# Binder design notes: a 74-residue minibinder against the DUF6314 domain-containing protein

The target surface covered by this binder is mostly the face of a β-sheet. It is rich in aromatic and aliphatic side chains, and loops at its edges offer backbone polar groups. The target is a DUF6314 domain-containing protein from Gammaproteobacteria; DUF marks a domain of unknown function. The binder is a small helical protein that lays its first and fourth helices across the sheet, with lighter contacts from its third helix and its C-terminal tail.

Target sequence: MEFTSHSGPASQCAWSGQGRGSVTTEPFADGVKFHERGHFRPSGSKREIAFTNTYRWEFVSGGLRLFHERRGAEHAVWLFDLEETPGGDWLARHAHQCGEDRYTARLTPSATGFELRWRIDGPRKDEHLHYRYAQQ

Starting binder sequence: MVDESQLTKKQRRRYRFGRTFLKKFSEEEILRIVLEGEGMSPEEFKEFMEELGEEKGVDKPRIRFFILIWRILR

Backbone model:
């Protein structure tokens, strides 16, 4: 997987940069966990920062629910829900509220996997993320 | 009874995902999907899976999510 992030002017913690890494999948009855590991290079930096993330993709009544697990499932943060469109993309509706932050997202299927674009918009956040999940 | 030891690592990951996520399919049916699907183009596999899902009465969004994950499992 590869990703880029871009922090807008309203963001208090800028995380602009590029990441890449690998995904280990952990399936369960209604979905799959992505155990992600890799390196992130902040914009304007020569250094890379190691990262790990766990994302839980859960199929719920007609859609996909995405969680970010920080310290196991007990501290999972619900990010957004995606619904399939007739065109084949999956869309979050209008801003999905998580505290004071609003999440919007689009999942676009491709021949080799899929791409996920999401935006986090809040009083102190303006983050744009673009993930590309493809076979390596 | 399916013998996973004869599957490649890629085939086994796909088999285990299918067995876990597509519970309406039998072990043998999941094995068939893994072995026959490996040689298909992405479009062929999509058509193949959508037909099988309809026959089994599996929700179309569930089949399409399976296809998304299938494409990234190596």
């Amino acid at each position: 997987m590869e990703f880029t992030s871009h922090s807008g002017p309203a963001s208090q913690c800028a995380w602009s940069g590029q990441g890449r890494g690998s995904v280990t999948t952990e399936p369960f009855a209604d979905g799959v966990k992505f155990h992600e590991r890799g390196h992130f290079r902040p914009s304007g930096s020569k250094r890379e920062i190691a990262f790990t993330n766990t994302y839980r993709w859960e199929f719920v009544s007609g859609g996909l629910r995405l969680f970010h697990e920080r310290r196991g499932a007990e501290h999972a943060v619900w990010l957004f829900d995606l619904e399939e469109t007739p065109g084949g993309d999956w869309l979050a509706r209008h801003a999905h509220q998580c505290g004071e932050d609003r999440y919007t997202a689009r999942l676009t299927p491709s021949a080799t996997g899929f791409e996920l674009r999401w935006r986090i918009d809040g009083p102190r956040k303006d983050e744009h993320l673009h993930y590309r999940y493809a076979q390596q | 009874m399916v013998d996973e030891s004869q599957l490649t690592k890629k085939q086994r990951r796909r088999y285990r995902f299918g067995r876990t996520f597509l519970k309406k399919f039998s072990e043998e049916e999941i094995l068939r999907i893994v072995l026959e699907g490996e040689g298909m183009s992405p479009e062929e596999f999509k058509e193949f899976m959508e037909e099988l899902g309809e026959e089994k009465g599996v929700d179309k969004p569930r089949i399409r999510f399976f296809i998304l994950i299938w494409r990234i499992l190596r």

On the target, Val32, Phe34, Trp57, Phe59, Leu64, Trp90, Leu107, Pro109, Phe114 and Tyr133 form the greasy center of the site. Pro27 and Phe28 lie under the binder's helix 1. Around the rim are Ala29 and Asp30, the acidic Glu84, the loop from Ser110 to Gly113, and Gln135 near the C-terminus.

In the starting model, the binder's helix 4 did most of the work. Phe65 sat against Val32, Trp57 and Leu64, Leu68 against Leu107, Pro109 and Phe114, and Ile72 against Phe34, Phe114 and Tyr133. Arg62, Arg64 and Arg71 made polar contacts around them. Helix 1 contributed Phe17, Thr20 and Phe21.

All structures and outcomes here were computed, not measured: the binding changes reflect how a structure prediction model scored each variant's interface. Each variant combined two substitutions, so its outcome belonged to the pair. Each was compared with the running best, which at first was the starting design.

Variant 1. F17V shortened a helix 1 side chain, and R74K swapped one basic residue for another at the C-terminal end. Predicted binding was unchanged, so the running best stayed as it was. Phe17 had rested on target Pro27, and Val17 still did. Arg74 had touched Gln135, while Lys74 only grazed Gln135 and Gln136. Both substitutions kept the character of the original residue, which may be why little changed.

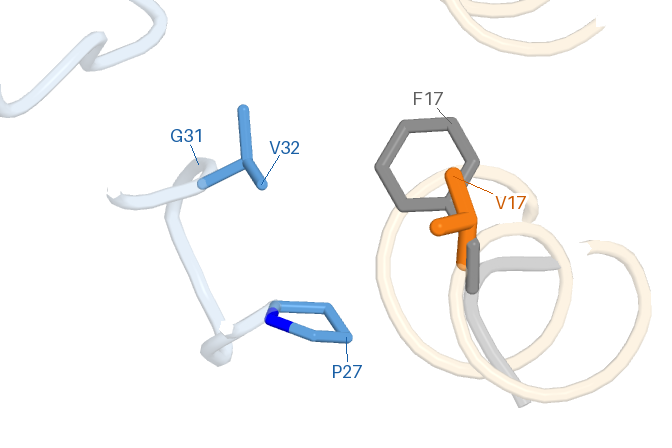
Close-up of F17V, with the old side chain in gray, the new one in orange and target residues Pro27, Gly31 and Val32 in blue. Throughout, dashed lines are the polar contacts of just the one model drawn; the text counts only contacts that most of the models share.

Variant 2. F17M placed a flexible side chain in helix 1, and P61L replaced the proline near the start of helix 4. Together they were expected to reduce affinity, and neither was kept. Met17 held Pro27 and added Val32. Pro61 had touched only Phe59, whereas Leu61 reached Phe59, Gly63 and Trp90. Ile69 lost its contact with Val32, but the modelled contacts grew overall and do not explain the decline.

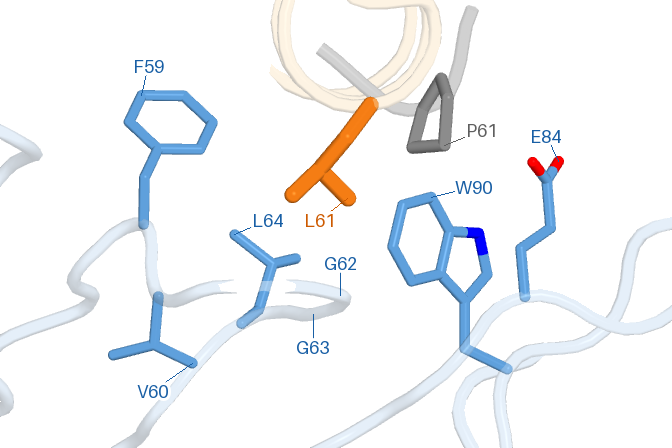
Close-up of P61L beside target residues Phe59, Val60, Gly62, Gly63, Leu64, Glu84 and Trp90.

Variant 3. L68R put a positive charge in the middle of helix 4, and R74Q removed one from the tail. Predicted binding was greatly reduced, and the starting design remained the running best. Leu68 had been in contact with Leu107, Pro109 and Phe114; Arg68 kept only Pro109. Gln74 still met Gln135, as Arg74 had. A likely reason is that a charged side chain was poorly suited to this nonpolar patch.

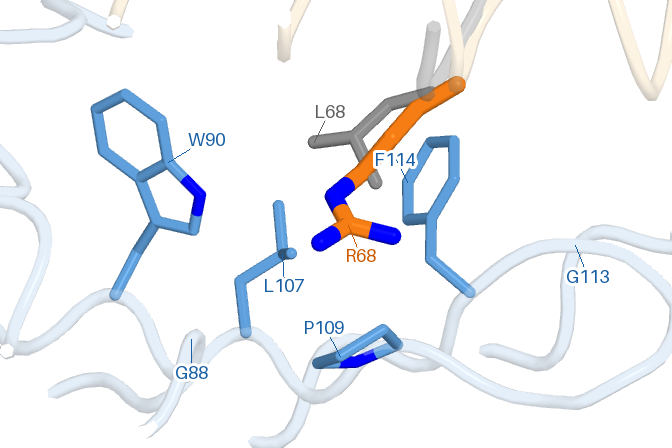
Close-up of L68R beside target residues Gly88, Trp90, Leu107, Pro109, Gly113 and Phe114.

Variant 4. F65Y added a hydroxyl to the central phenylalanine of helix 4, and L68A cut back the leucine one turn further along. A large loss of affinity was expected, and both were dropped. In the running best, Phe65 lay against Val32, Trp57 and Leu64, and Leu68 against Leu107, Pro109 and Phe114. The model could not place this variant reliably, so its new contacts cannot be read. One plausible cause is the loss of nonpolar bulk at position 68 combined with a polar group at position 65.

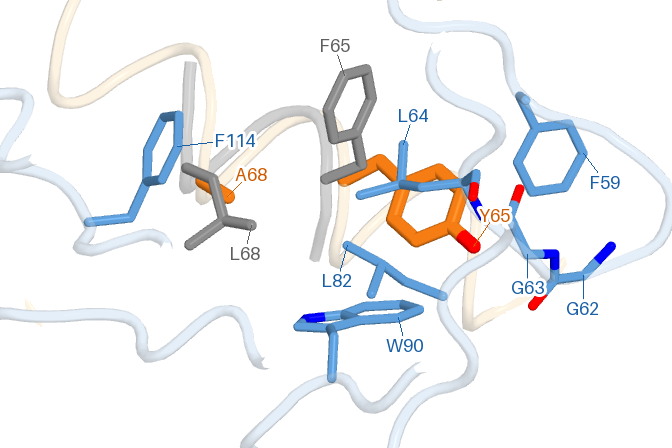
Close-up of F65Y and L68A beside target residues Phe59, Gly62, Gly63, Leu64, Leu82, Trp90 and Phe114.

Variant 5. L68M exchanged one nonpolar side chain for a longer, more flexible one in helix 4, and R74P put a proline at the tail. This pair was expected to enhance affinity, and it became the new running best, carrying Met68 and Pro74 forward. Met68 kept Leu107, Pro109 and Phe114 and added Trp90. Pro74 had only a faint contact with Gln135. Elsewhere, Pro61 moved from Phe59 to Trp90, and Phe65 gained Phe59. The extra reach of methionine may have helped, though the tail change came with it.

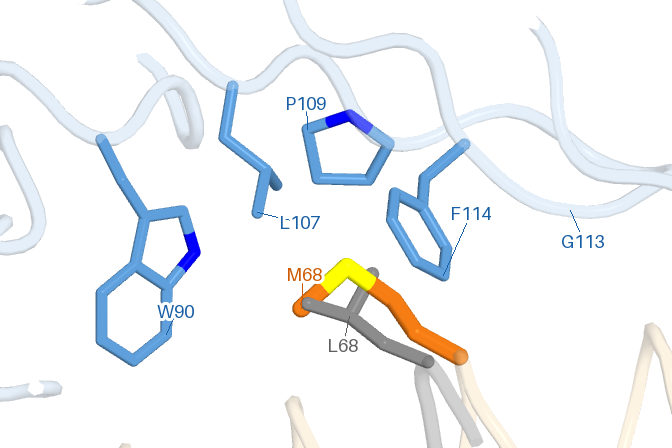
Close-up of L68M beside target residues Trp90, Leu107, Pro109, Gly113 and Phe114.

Variant 6. F65Y was tried again, now on the Met68 background, along with L73F in the C-terminal loop. Predicted binding was much reduced, and the running best held. Phe65 had touched Val32, Trp57, Phe59 and Leu64, but Tyr65 kept only Leu64. Phe73 stayed on Thr25, as Leu73 had, but the backbone hydrogen bond from position 73 to Gln135 disappeared. The added hydroxyl was probably unwelcome among these largely nonpolar neighbors.

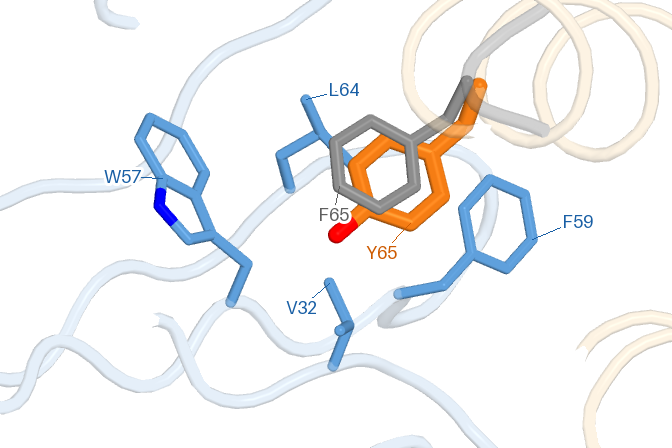
Close-up of F65Y beside target residues Val32, Trp57, Phe59 and Leu64.

Variant 7. P61A trimmed the proline of helix 4, and M68I replaced the newly adopted methionine with a shorter, branched side chain. The result was a reduction in predicted binding, so Pro61 and Met68 stayed. Ala61 touched Phe59 and Gly62 instead of Trp90. Ile68 retained Trp90, Pro109 and Phe114 but lost Leu107. The shorter reach of isoleucine may have contributed.

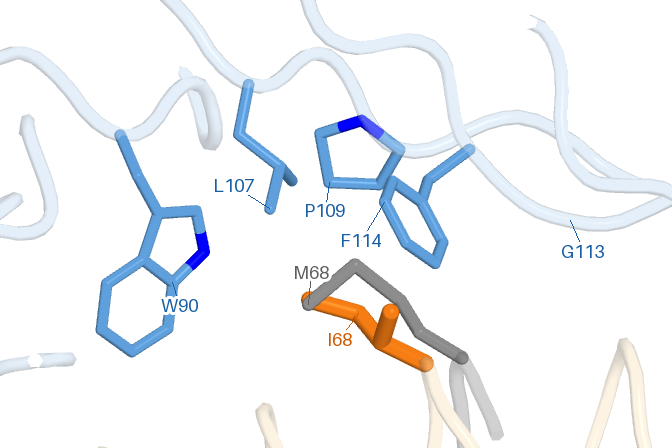
Close-up of M68I beside target residues Trp90, Leu107, Pro109, Gly113 and Phe114.

Variant 8. P61I placed a branched aliphatic residue in helix 4, and I72N placed a polar amide near the helix's end. Affinity was expected to fall sharply, and neither substitution was carried on. Ile61 touched more of the target than Pro61 had, reaching Phe59, Gly62, Gly63, Leu64 and Trp90. Ile72 had packed against Phe34, Tyr133 and Ala134; Asn72 kept Tyr133 and made a hydrogen bond to the backbone of Ala134. Arg71 also lost its hydrogen bond to the Ser110 backbone. The polar amide was probably a poor replacement for isoleucine beside Phe34.

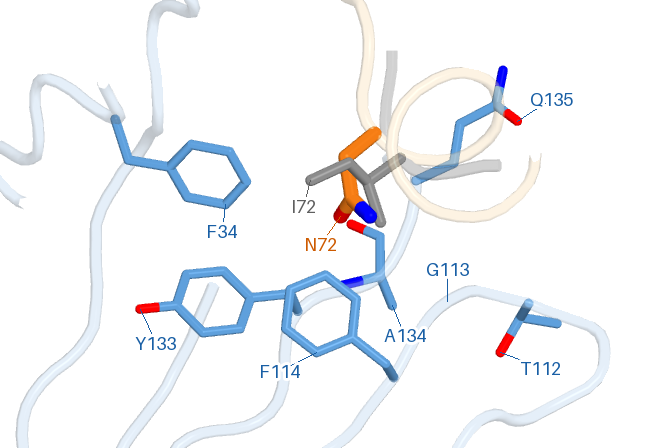
Close-up of I72N beside target residues Phe34, Thr112, Gly113, Phe114, Tyr133, Ala134 and Gln135.

Variant 9. T20V made a helix 1 residue fully nonpolar, and R71L removed a charge from helix 4. Predicted binding was reduced, leaving the running best in place. Val20 kept both of Thr20's contacts, Pro27 and Phe28. Arg71 had made a hydrogen bond to the backbone of Ser110 and touched Ala111, while Leu71 rested on Thr112 and Gly113. Leucine's side chain cannot form a hydrogen bond, which may account for part of the loss.

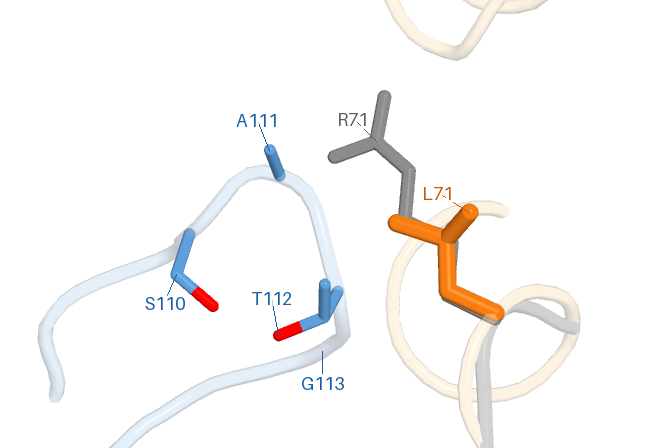
Close-up of R71L beside target residues Ser110, Ala111, Thr112 and Gly113.

Variant 10. L73M and P74N changed two neighboring residues in the C-terminal loop. Predicted binding was essentially unchanged, and Leu73 and Pro74 were retained. Met73 made only slight contact with Thr25 and Gln135, and the backbone hydrogen bond from position 73 was gone. Asn74, however, settled on Gln135, and binder Lys10 formed a hydrogen bond to that same residue. These gains may have offset the loss, although the hydrogen bond from Arg62 to the Ala29 backbone also vanished.

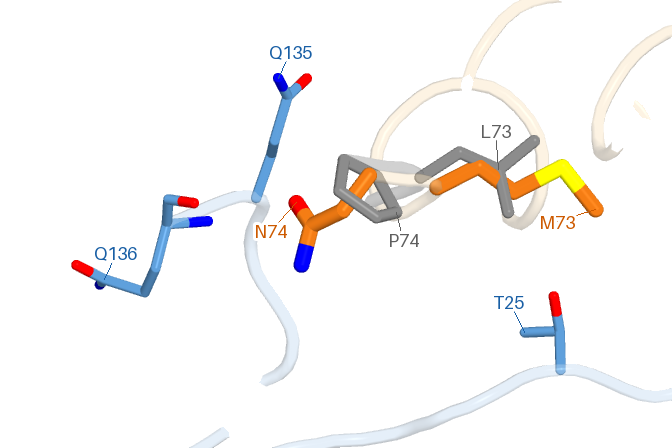
Close-up of L73M and P74N beside target residues Thr25, Gln135 and Gln136.

Variant 11. K23L removed a charge from the loop after helix 1, and M68K introduced one into helix 4. This combination was expected to reduce affinity severely, and it was set aside. Lys23 had lain against Ala29, and Met68 against Trp90, Leu107, Pro109 and Phe114. The predicted complex was too uncertain to show what replaced those contacts. A charge at position 68, facing nonpolar residues, is a reasonable suspect.

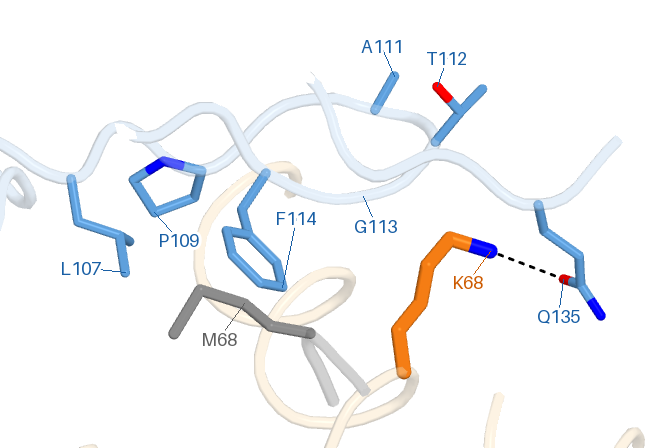
Close-up of M68K beside target residues Leu107, Pro109, Ala111, Thr112, Gly113, Phe114 and Gln135.

Variant 12. R62Y traded an arginine of helix 4 for an aromatic residue, and I72S put a small polar one near the helix's end. Predicted binding dropped by a large margin, and the running best did not change. Arg62 had hydrogen-bonded to the Ala29 backbone, paired with Asp30 and covered Phe59. Tyr62 kept Phe59 and a hydrogen bond to Asp30, but lost the salt bridge and the link to Ala29. Ser72 touched only Tyr133, giving up Phe34 and Ala134. Less nonpolar contact at position 72 probably hurt.

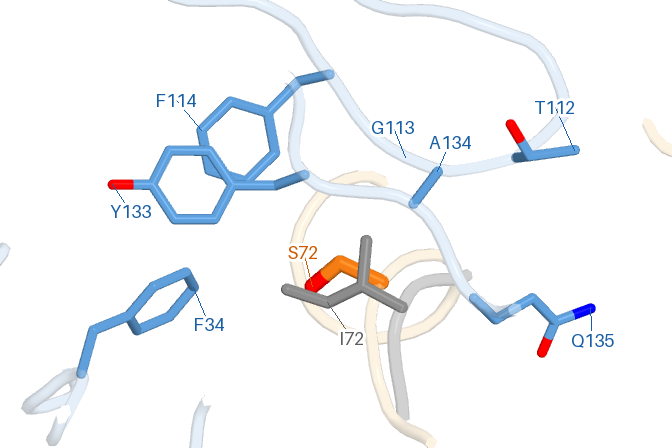
Close-up of I72S beside target residues Phe34, Thr112, Gly113, Phe114, Tyr133, Ala134 and Gln135.

Variant 13. F17L and T20A both reduced side-chain size on helix 1. They were expected to enhance affinity and were adopted, so the running best now carried Leu17, Ala20, Met68 and Pro74. Leu17 still sat on Pro27, and Ala20 still met Pro27 and Phe28. Phe21 gained Val32, and Lys10 gained a hydrogen bond to Gln135. Against that, Arg62 lost its salt bridge with Asp30 and Leu73 its backbone hydrogen bond to Gln135. With gains and losses mixed, the contacts do not settle why the pair did better.

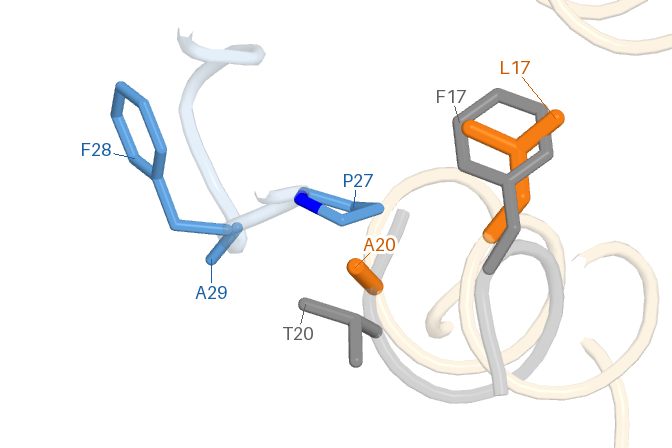
Close-up of T20A and F17L beside target residues Pro27, Phe28 and Ala29.

Variant 14. P42D placed a negative charge on helix 3, and F65L replaced the central aromatic residue of helix 4 with an aliphatic one. Predicted binding was strongly reduced, and both positions kept their earlier residues. Pro42 had rested on Ala111, whereas Asp42 made only marginal contact with Ala111 and Thr112. Leu65 held Phe59 and Leu64 but lost Val32 and Trp57. The smaller, non-aromatic side chain probably filled this part of the site less well.

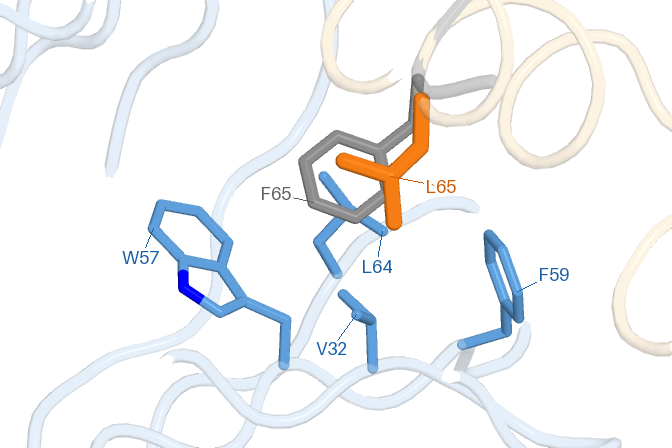
Close-up of F65L beside target residues Val32, Trp57, Phe59 and Leu64.

Variant 15. F65H and R71Y altered two helix 4 residues, one central and one at the rim. A steep fall in affinity was expected, and the running best was kept. Phe65 had been surrounded by Val32, Trp57, Phe59 and Leu64, while Arg71 had held the Ser110 backbone and touched Ala111. No trustworthy placement emerged for the variant, so its own contacts remain unknown. Histidine is aromatic but more polar than phenylalanine, which may have counted against it here.

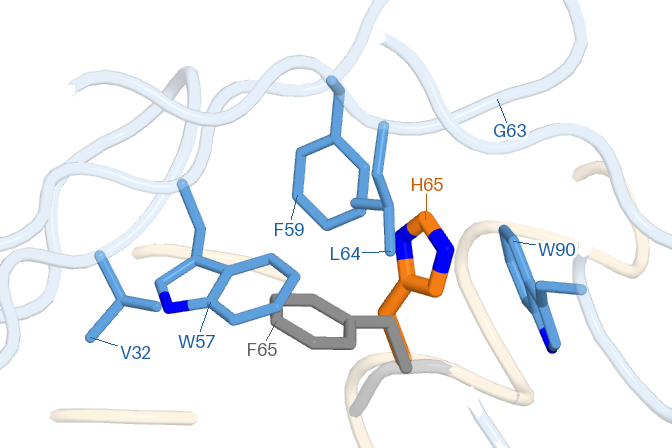
Close-up of F65H, with the variant laid onto the earlier design's pose, beside target residues Val32, Trp57, Phe59, Gly63, Leu64 and Trp90.

Variant 16. A20F put a large aromatic residue on helix 1, and R71F put another on helix 4. The pair was expected to reduce affinity greatly, and Ala20 and Arg71 stayed. Phe20 kept Pro27 and Phe28 and added Ala29. Phe71 moved to Thr112, without Arg71's hydrogen bond to Ser110 or its contact with Ala111. Ile72 also shifted, losing Phe34 and Ala134. The added bulk and the missing hydrogen bond are both plausible causes.

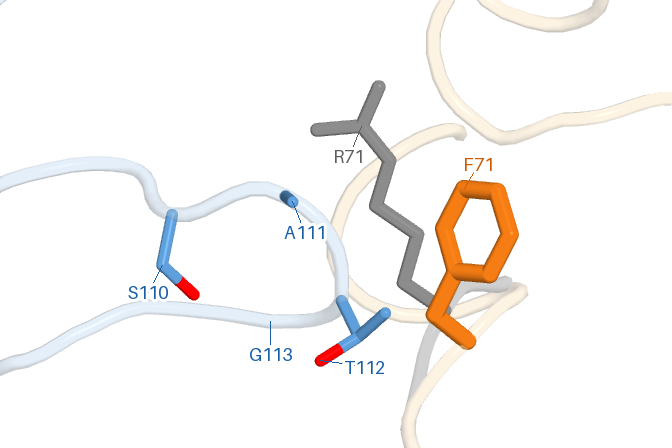
Close-up of R71F beside target residues Ser110, Ala111, Thr112 and Gly113.

Variant 17. P42M put a long, flexible side chain on helix 3, and R62V removed the arginine from helix 4. Predicted binding was far lower, and neither substitution was accepted. Met42 had no lasting contact with the target, where Pro42 had touched Ala111. Val62 kept Phe59 but not the hydrogen bond to the Ala29 backbone, although Lys23 now made one there. Valine's side chain has no hydrogen-bonding group, a probable part of the loss.

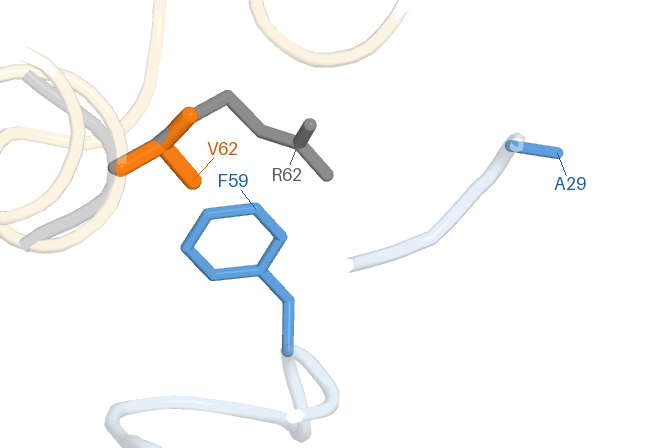
Close-up of R62V beside target residues Ala29 and Phe59.

The overall best was therefore the design from variant 13, which differed from the start by F17L, T20A, L68M and R74P. Its predicted binding was greatly improved over the starting design, and the model placed its interface with confidence.

Final binder sequence: MVDESQLTKKQRRRYRLGRAFLKKFSEEEILRIVLEGEGMSPEEFKEFMEELGEEKGVDKPRIRFFIMIWRILP

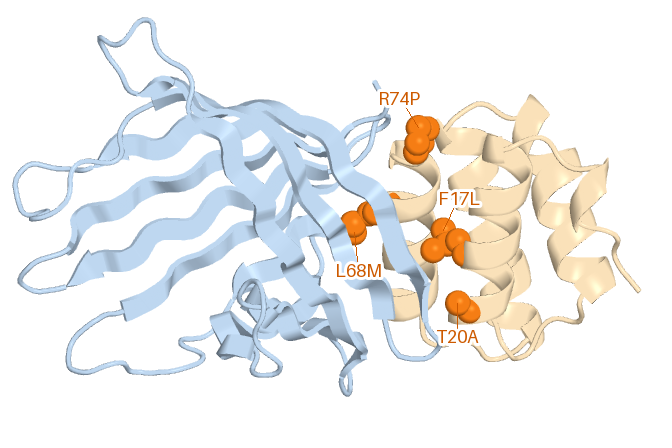
The whole final complex, with the target in pale blue, the binder in pale orange and the side chains that differ from the start shown as orange spheres.

## What this target wants from a binder

The predictions favored a nonpolar helix 4 laid across the sheet. Position 65 called for phenylalanine: every pair that replaced it, with tyrosine, leucine or histidine, was predicted to be far worse, though never in isolation. Position 68 favored a long, flexible, uncharged side chain. Methionine was in an improved pair, while pairs with arginine, lysine or alanine fell far and one with isoleucine fell less. Position 72 appeared to need a nonpolar residue facing Phe34 and Tyr133, since both pairs with a polar replacement did much worse.

At the rim, the predictions favored keeping Arg62 and Arg71, whose side chains reached the backbones of Ala29 and Ser110. All pairs that lost either arginine scored lower. Arg64, opposite Glu84, was never varied, so its salt bridge is a sensible feature to keep rather than a tested one. Pro61 was also best left alone, even though larger replacements touched more of the target.

On helix 1, modest side chains at positions 17 and 20 were favored over Pro27 and Phe28, but the two improved together and cannot be ranked. The tail tolerated several residues at position 74. The main things to avoid were charge or polarity against the nonpolar center and the loss of hydrogen bonds at its edge. Added contacts alone were not a reliable sign of better predicted binding.